# Mutating a minibinder against a Kurthia DUF7352 protein

The binder covered a surface of strands and loops on a DUF7352 domain-containing protein from Kurthia, where aromatic side chains lay among acidic and polar ones. The starting design, an 89-residue minibinder, met it with helices 2, 3 and 4. Structures and binding effects all came from computation, with nothing measured experimentally.

Target sequence: MKVYKYPVRVNTVETIDLPLGAKPLSIAFQYDKVYIYALVKPEEQKTASVQVIVAGTGDPLPEDIDTFTYLNTIQMFDQQWNLHGFYKK

Starting binder: SIVEKFKKAGEKFLKSALKELEEAKEEGENVEEKAEELQSELERFVGAFLKENYGDFHQNASGEEKDQILELYSEFYNGISEKAEELLQ

Predicted complex (target, then binder):
């Protein structure tokens, strides 16, 4: 198993394809982008869709947010923009 | 607009950063390390800008402004990386 990173958009519910059986771990702001990090089997060639939302403090969330799994909160630009990561298989 | 003010201030930051990279190359300093320092300074510059111009960025910036700020930041970040690569070639 390895940890891979995948770029994600902010302020939208995004569907991304991850290797089958992948486990999302966290979000991070790195370089110039926000990423979701996931534990994956590098040899797995099948994919499954995962819904991701990265939203700022106070921003609206989908009505079904309680069905998502919270990952973590990150801080960008000297704490001026705090982002909260969620996913749903 | 605040986004236009950010663009102008960020372009000024970038111009100064590119000059510092050229000087680092001429003086035999580590250009890659200098670029990373400038990108860290860029992130802090953005934080200070957001605090000064929005106060509470979460509440006072629109979703469109947040998207535009992140896009411009990415352009400035990558401008530093591209210059550093050019100088090392």
């Amino acid at each position: 198993m390895k940890v891979y990173k995948y770029p994600v958009r902010v302020n939208t519910v995004e569907t991304i394809d991850l290797p089958l059986g992948a486990k999302p771990l966290s979000i991070a702001f790195q370089y110039d982008k926000v990423y979701i990090y996931a534990l994956v089997k590098p040899e797995e060639q099948k994919t499954a869709s995962v819904q991701v939302i990265v939203a700022g403090t106070g921003d609206p969330l989908p009505e079904d947010i309680d069905t998502f799994t919270y990952l973590n909160t990150i801080q960008m630009f000297d704490q001026q923009w705090n982002l909260h990561g969620f996913y749903k298989k | 607009s605040i986004v236009e003010k950010f663009k102008k201030a960020g372009e000024k930051f970038l111009k100064s950063a590119l000059k510092e990279l050229e000087e680092a190359k001429e003086e035999g300093e580590n250009v890659e390390e200098k670029a990373e320092e400038l990108q860290s300074e860029l992130e802090r510059f953005v934080g200070a800008f957001l605090k000064e111009n929005y106060g509470d960025f979460h509440q006072n910036a629109s979703g469109e402004e947040k998207d535009q700020i992140l896009e411009l930041y990415s352009e400035f970040y990558n401008g530093i990386s591209e210059k550093a690569e050019e100088l090392l070639q």

Each mutant was built from, and compared with, the best design so far, called the reference. Mutations always refer to the binder.

## E11K, N30D and S40K

Binder Glu11 (helix 1), Asn30 (a loop) and Ser40 (helix 2) had no lasting target contact. Together, E11K, N30D and S40K were predicted to be roughly neutral for binding, and the reference stayed. The new charges found no partners either, although binder Glu43 slipped off target Phe77.

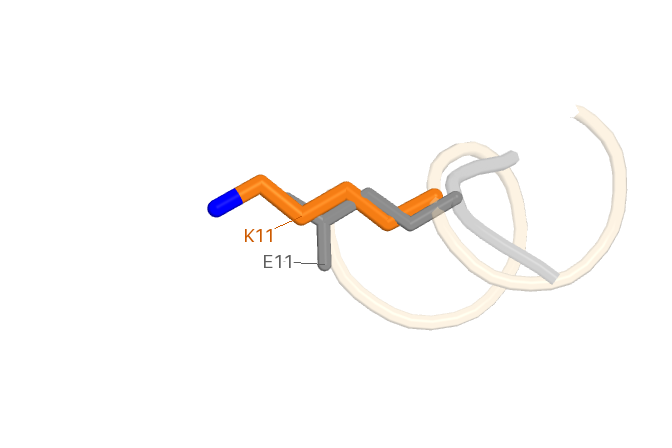
E11K, with no target residue near enough to draw; close-ups show old side chains in gray, new ones in orange and target residues in blue. Dashes in these pictures mark polar contacts in a single prediction; the text goes by what most predictions agree on, which may be fewer bonds.

## D67A and Y77N

On helix 4, Asp67 grazed target Asn11, and Tyr77 lay against target Tyr31 and Asp32. With D67A and Y77N, predicted binding suffered. Ala67 made no steady contact. Asn77 hydrogen-bonded to the target's Tyr31 backbone but left Asp32, as did binder Tyr73 and Ser74. A small amide may cover this loop less well than a ring.

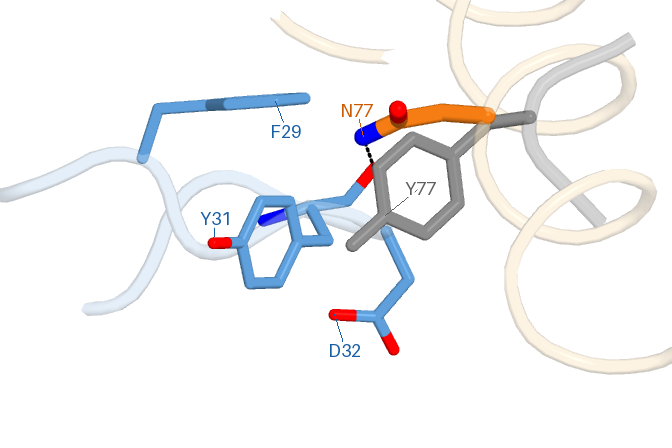
Y77N beside target Phe29, Tyr31 and Asp32.

## E43P, G47S and Y77L

On helix 2, Glu43 rested on target Phe77, while Gly47 brushed target Phe77, Asp78 and Gln80. Binder Tyr77 covered target Tyr31 and Asp32. E43P, G47S and Y77L gave what was predicted to be a poorer binder than the reference. Ser47 added hydrogen bonds and Leu77 kept both loop partners, but Pro43 hardly reached the target, and binder Asn78 lost its bond to target Asp32. Proline may also have strained the helix.

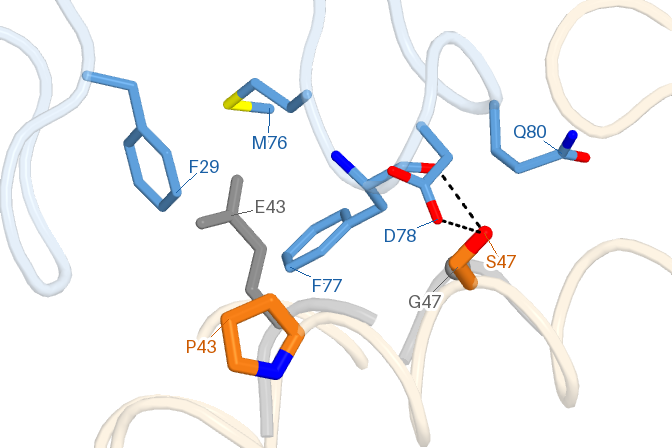
G47S and E43P near target Phe77, Asp78 and Gln80.

## H58Y and N78T

His58, on helix 3, touched target Thr57 and Trp81 and bonded to the Asn82 backbone. Asn78, on helix 4, hydrogen-bonded to target Asp32. H58Y with N78T was predicted to destabilize the complex severely. No reliable pose emerged, so neither the bulkier tyrosine nor the helix-disfavoring threonine could be singled out.

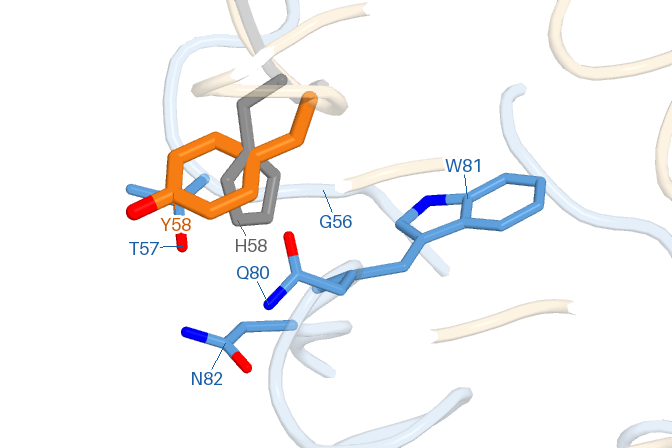
H58Y near target Thr57, Trp81 and Asn82.

## E43Y and H58E

Binder Glu43 leaned on target Phe77, and His58 on target Thr57, Trp81 and Asn82. The predicted affinity with E43Y and H58E trailed that of the reference. Tyr43 reached target Phe29 and Tyr31, and Glu58 bonded to target Thr57 and Asn82. However, binder Tyr73 and Ser74 lost their hold on target Asp32, which may have outweighed those gains.

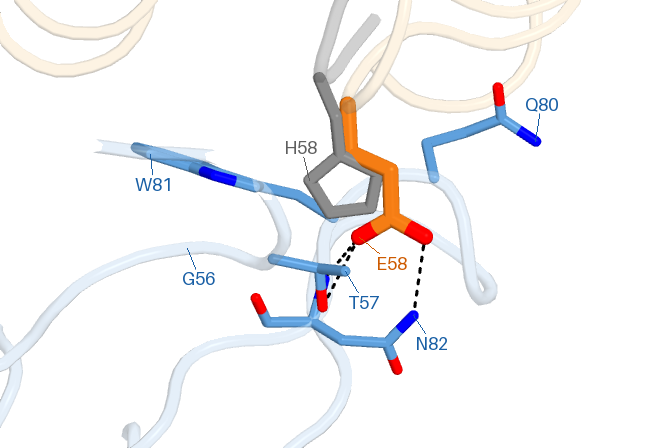
H58E near target Thr57, Trp81 and Asn82.

## Y77F

Binder Tyr77 sat against target Tyr31 and Asp32. When Y77F removed its hydroxyl, predicted binding stayed about where it was, and the reference was kept. Phenylalanine held both contacts, suggesting that the hydroxyl was dispensable.

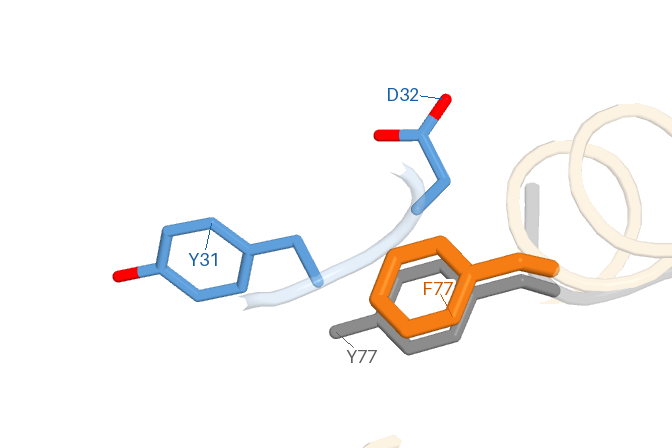
Y77F against target Tyr31 and Asp32.

## L50I, L70V and Y73L

Leu50, on helix 2, touched target Phe77 and Gln80. On helix 4, Leu70 met target Trp81, while Tyr73 spanned target Phe29, Asp32 and Phe77 and bonded to the Tyr31 backbone. L50I, L70V and Y73L together were predicted to be strongly unfavorable, leaving no credible pose. Shrinking two central side chains probably left the target's aromatics poorly covered.

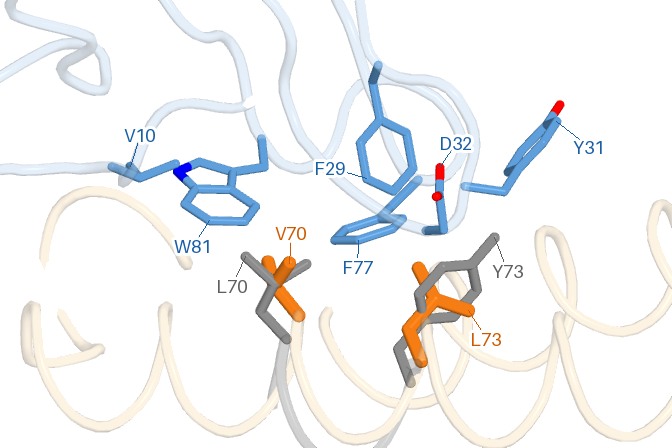
Y73L and L70V among target Phe29, Tyr31, Phe77 and Trp81.

## L50I, G63A and Y77F

Binder Leu50 contacted target Phe77 and Gln80, Gly63 on helix 4 had no steady partner, and Tyr77 covered target Tyr31 and Asp32. With L50I, G63A and Y77F, predicted binding improved, and this mutant became the reference. Ile50 added target Trp81, and Ala63 met target Asn11. Binder His58 shifted to the target's Gln80 backbone, and binder Asp67 formed a salt bridge with target Arg9. Since Y77F alone had been neutral, the gain plausibly came from Ile50, the helix-favoring Ala63, or both.

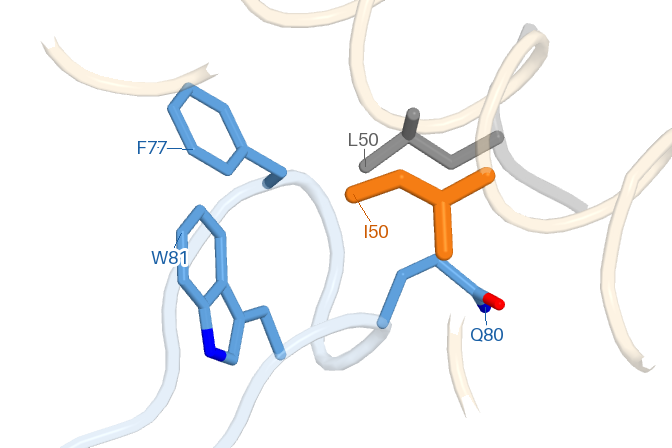
L50I beside target Phe77, Gln80 and Trp81.

## K66I

Lys66, on helix 4, formed a salt bridge with target Asp59 and lay against Trp81. K66I made for a far poorer predicted binder, with no dependable pose. Isoleucine has neither lysine's reach nor its charge, so the lost salt bridge was a likely cause.

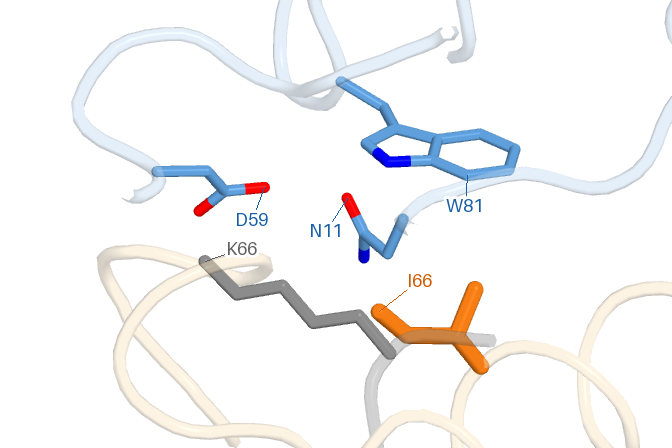
K66I near target Asn11, Asp59 and Trp81.

## V46W and F77H

Val46, on helix 2, touched target Phe77, and binder Phe77 touched target Tyr31 and Asp32. V46W with F77H left the modelled complex about as stable as before, and neither was adopted. Both new rings kept the old partners, though binder Tyr73 lost its backbone hydrogen bond. The extra bulk of tryptophan apparently found nothing more to cover.

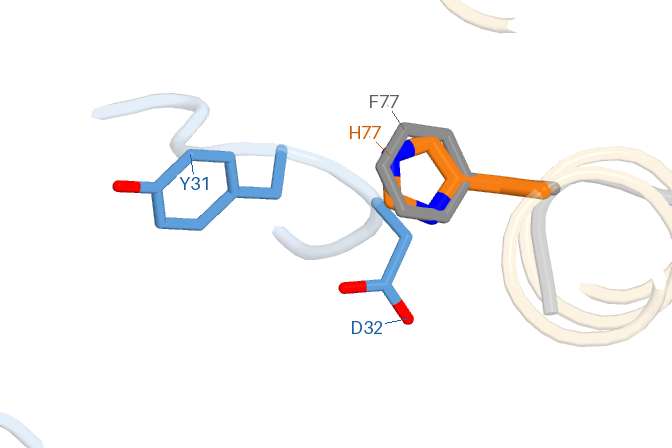
F77H against target Tyr31 and Asp32.

## V46L and Y73W

Binder Val46 and Tyr73 both met target Phe77, with Tyr73 also engaging target Phe29, Tyr31 and Asp32. Predicted affinity with V46L and Y73W fell short of the reference. Trp73 kept the tyrosine's contacts, but Leu46 lost its own. Binder Ile50 also left target Trp81, and Ala63 left target Asn11, hinting at a less snug fit overall.

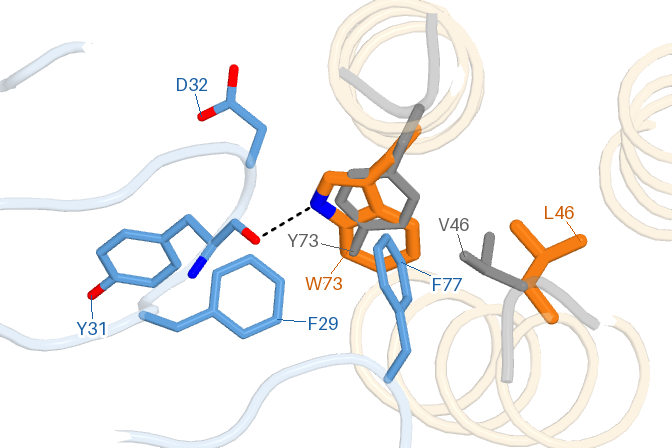
Y73W and V46L around target Phe29, Tyr31, Asp32 and Phe77.

## R44H

Arg44, on helix 2, only skimmed target Asp78. With R44H, predicted binding went up, and the mutant became the reference. His44 hydrogen-bonded to that aspartate. The compact imidazole probably placed a donor more precisely than the long, flexible arginine had.

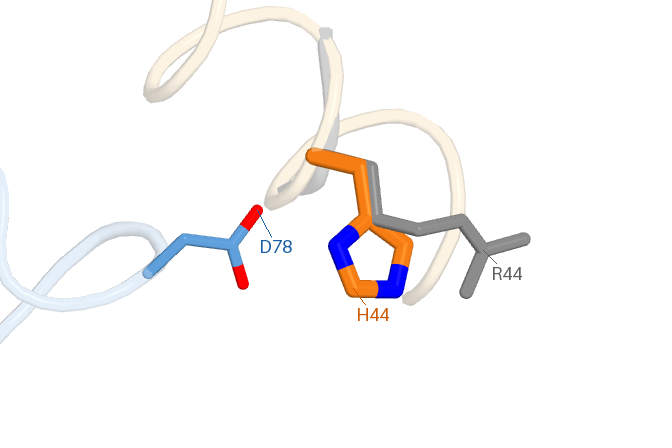
R44H beside target Asp78.

## E23K

Glu23, on helix 1, had no steady target partner. E23K was computed to be about neutral and was not kept. Lysine made no contact either, as suited a position away from the interface.

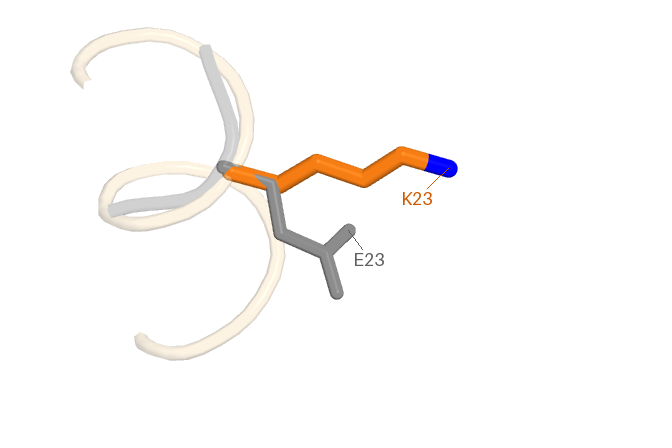
E23K, with no target residue close enough to draw.

## K51R, A63P and D67H

Binder Lys51 (helix 2) touched target Gln80, Ala63 touched target Asn11, and Asp67 paired with target Arg9 while resting on Val10. Under K51R, A63P and D67H, predicted binding was essentially unaffected, so the reference stood. Arg51 drew back, Pro63 added target Pro60, and His67 exchanged the salt bridge for a hydrogen bond. Small gains and losses may have cancelled.

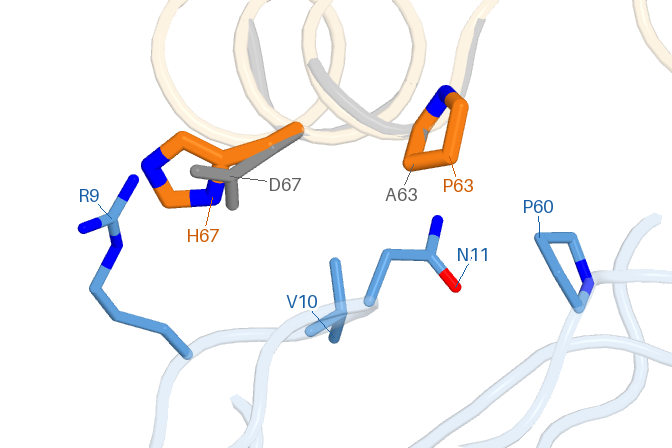
D67H and A63P near target Arg9, Val10, Asn11 and Pro60.

## D67A and L70F

Binder Asp67 engaged target Arg9 and Val10, and Leu70 touched target Val10, Phe77 and Trp81. D67A with L70F was predicted to be a better binder and became the reference. Ala67 gave up the salt bridge, but Phe70 kept leucine's partners and added target Phe29, Asp32, Lys33, Val34 and Met76. The ring seemed to fill a largely hydrophobic hollow, the likelier source of the gain, although neither mutation was tried alone.

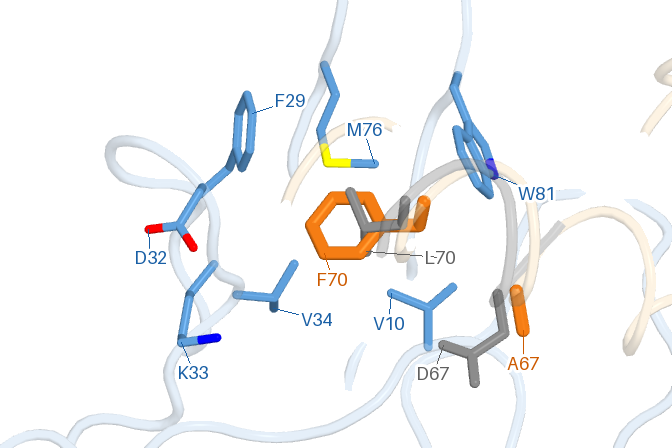
L70F and D67A near target Val10, Phe29, Val34, Met76 and Trp81.

## S16E, N78Q and A84K

Ser16 (helix 1) and Ala84 (helix 4) made no steady contact, while binder Asn78 bonded to target Asp32. S16E, N78Q and A84K were predicted to destabilize the complex greatly. Gln78 kept the bond, and the new charges stayed off the target. Binder Glu43, Ile50 and His58 shifted their contacts, but this did not explain so large a drop.

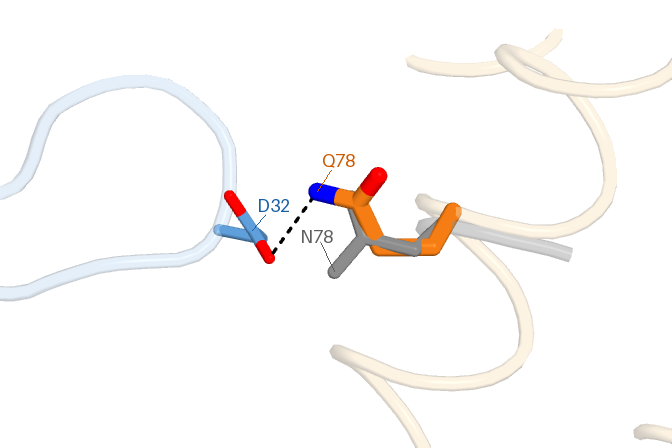
N78Q beside target Asp32.

## K66I and F70K

Binder Lys66 held target Asp59 and Trp81, and Phe70 occupied the hollow. With K66I and F70K, predicted affinity lagged far behind the reference, and no trustworthy pose remained. K66I had already done this alone, so the cost of a charge in the hollow, though chemically likely, could not be separated.

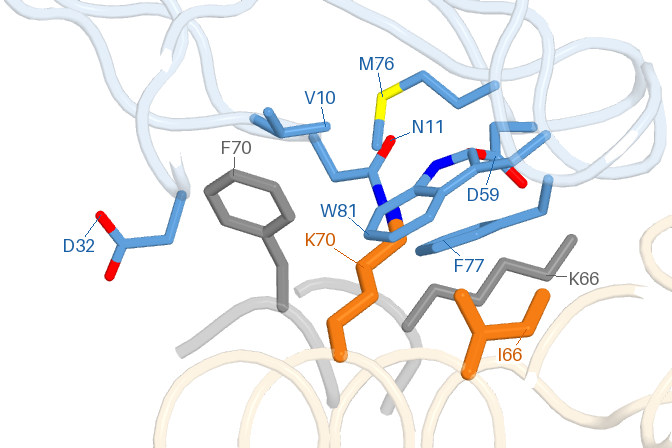
F70K and K66I near target Val10, Asp59, Met76, Phe77 and Trp81.

## K66Y

Binder Lys66 paired with target Asp59 while leaning on Trp81. With K66Y, predicted binding dropped sharply. Tyr66 touched target Asn11 and Trp81 but lost Asp59. As with isoleucine, an uncharged side chain apparently could not replace the salt bridge.

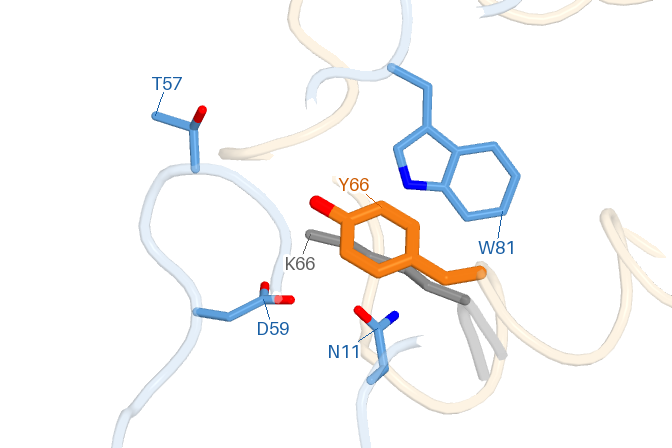
K66Y near target Asn11, Asp59 and Trp81.

## The final design

The best design carried R44H, L50I, G63A, D67A, L70F and Y77F. It had a confidently modelled interface and was predicted to bind far better than the start.

Final binder: SIVEKFKKAGEKFLKSALKELEEAKEEGENVEEKAEELQSELEHFVGAFIKENYGDFHQNASAEEKAQIFELYSEFFNGISEKAEELLQ

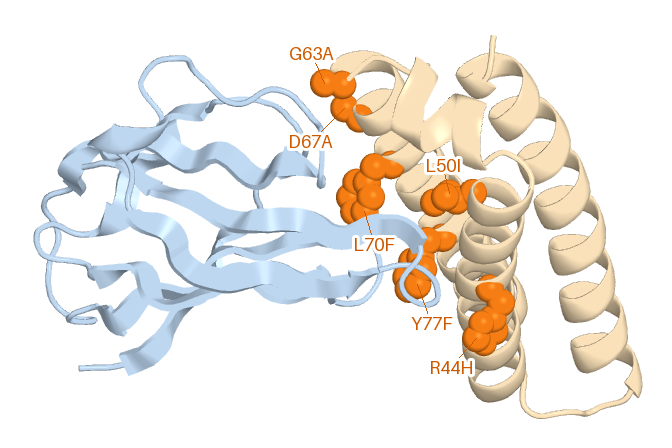
The final complex, with the target pale blue, the binder pale orange and side chains that differ from the start as orange spheres.

## What this target wants

The predictions favored a hydrophobic center with well-placed polar contacts around it. On the binder's helix 4, that meant phenylalanine at 70 in the hollow lined by target Val10, Phe29, Val34, Met76, Phe77 and Trp81, with Tyr73 alongside. Position 77 accepted tyrosine, phenylalanine or histidine against target Tyr31 and Asp32. Binder Val46, Ile50 and Phe57 completed the cover over target Phe77 and Trp81, and Ala63 met target Asn11.

The target's aspartates each called for a partner: binder Lys66 for Asp59, His44 for Asp78, and Ser74 and Asn78 for Asp32. Lys66 and His44 had the clearest support, from single mutations, whereas the salt bridge to target Arg9 was expendable.

The predictions argued most firmly against an uncharged residue at binder position 66. From combined mutations only, they also discouraged shrinking 70 and 73, removing the ring at 77, or replacing Glu43, His58 or Asn78. Changing charges away from the interface brought no predicted gain.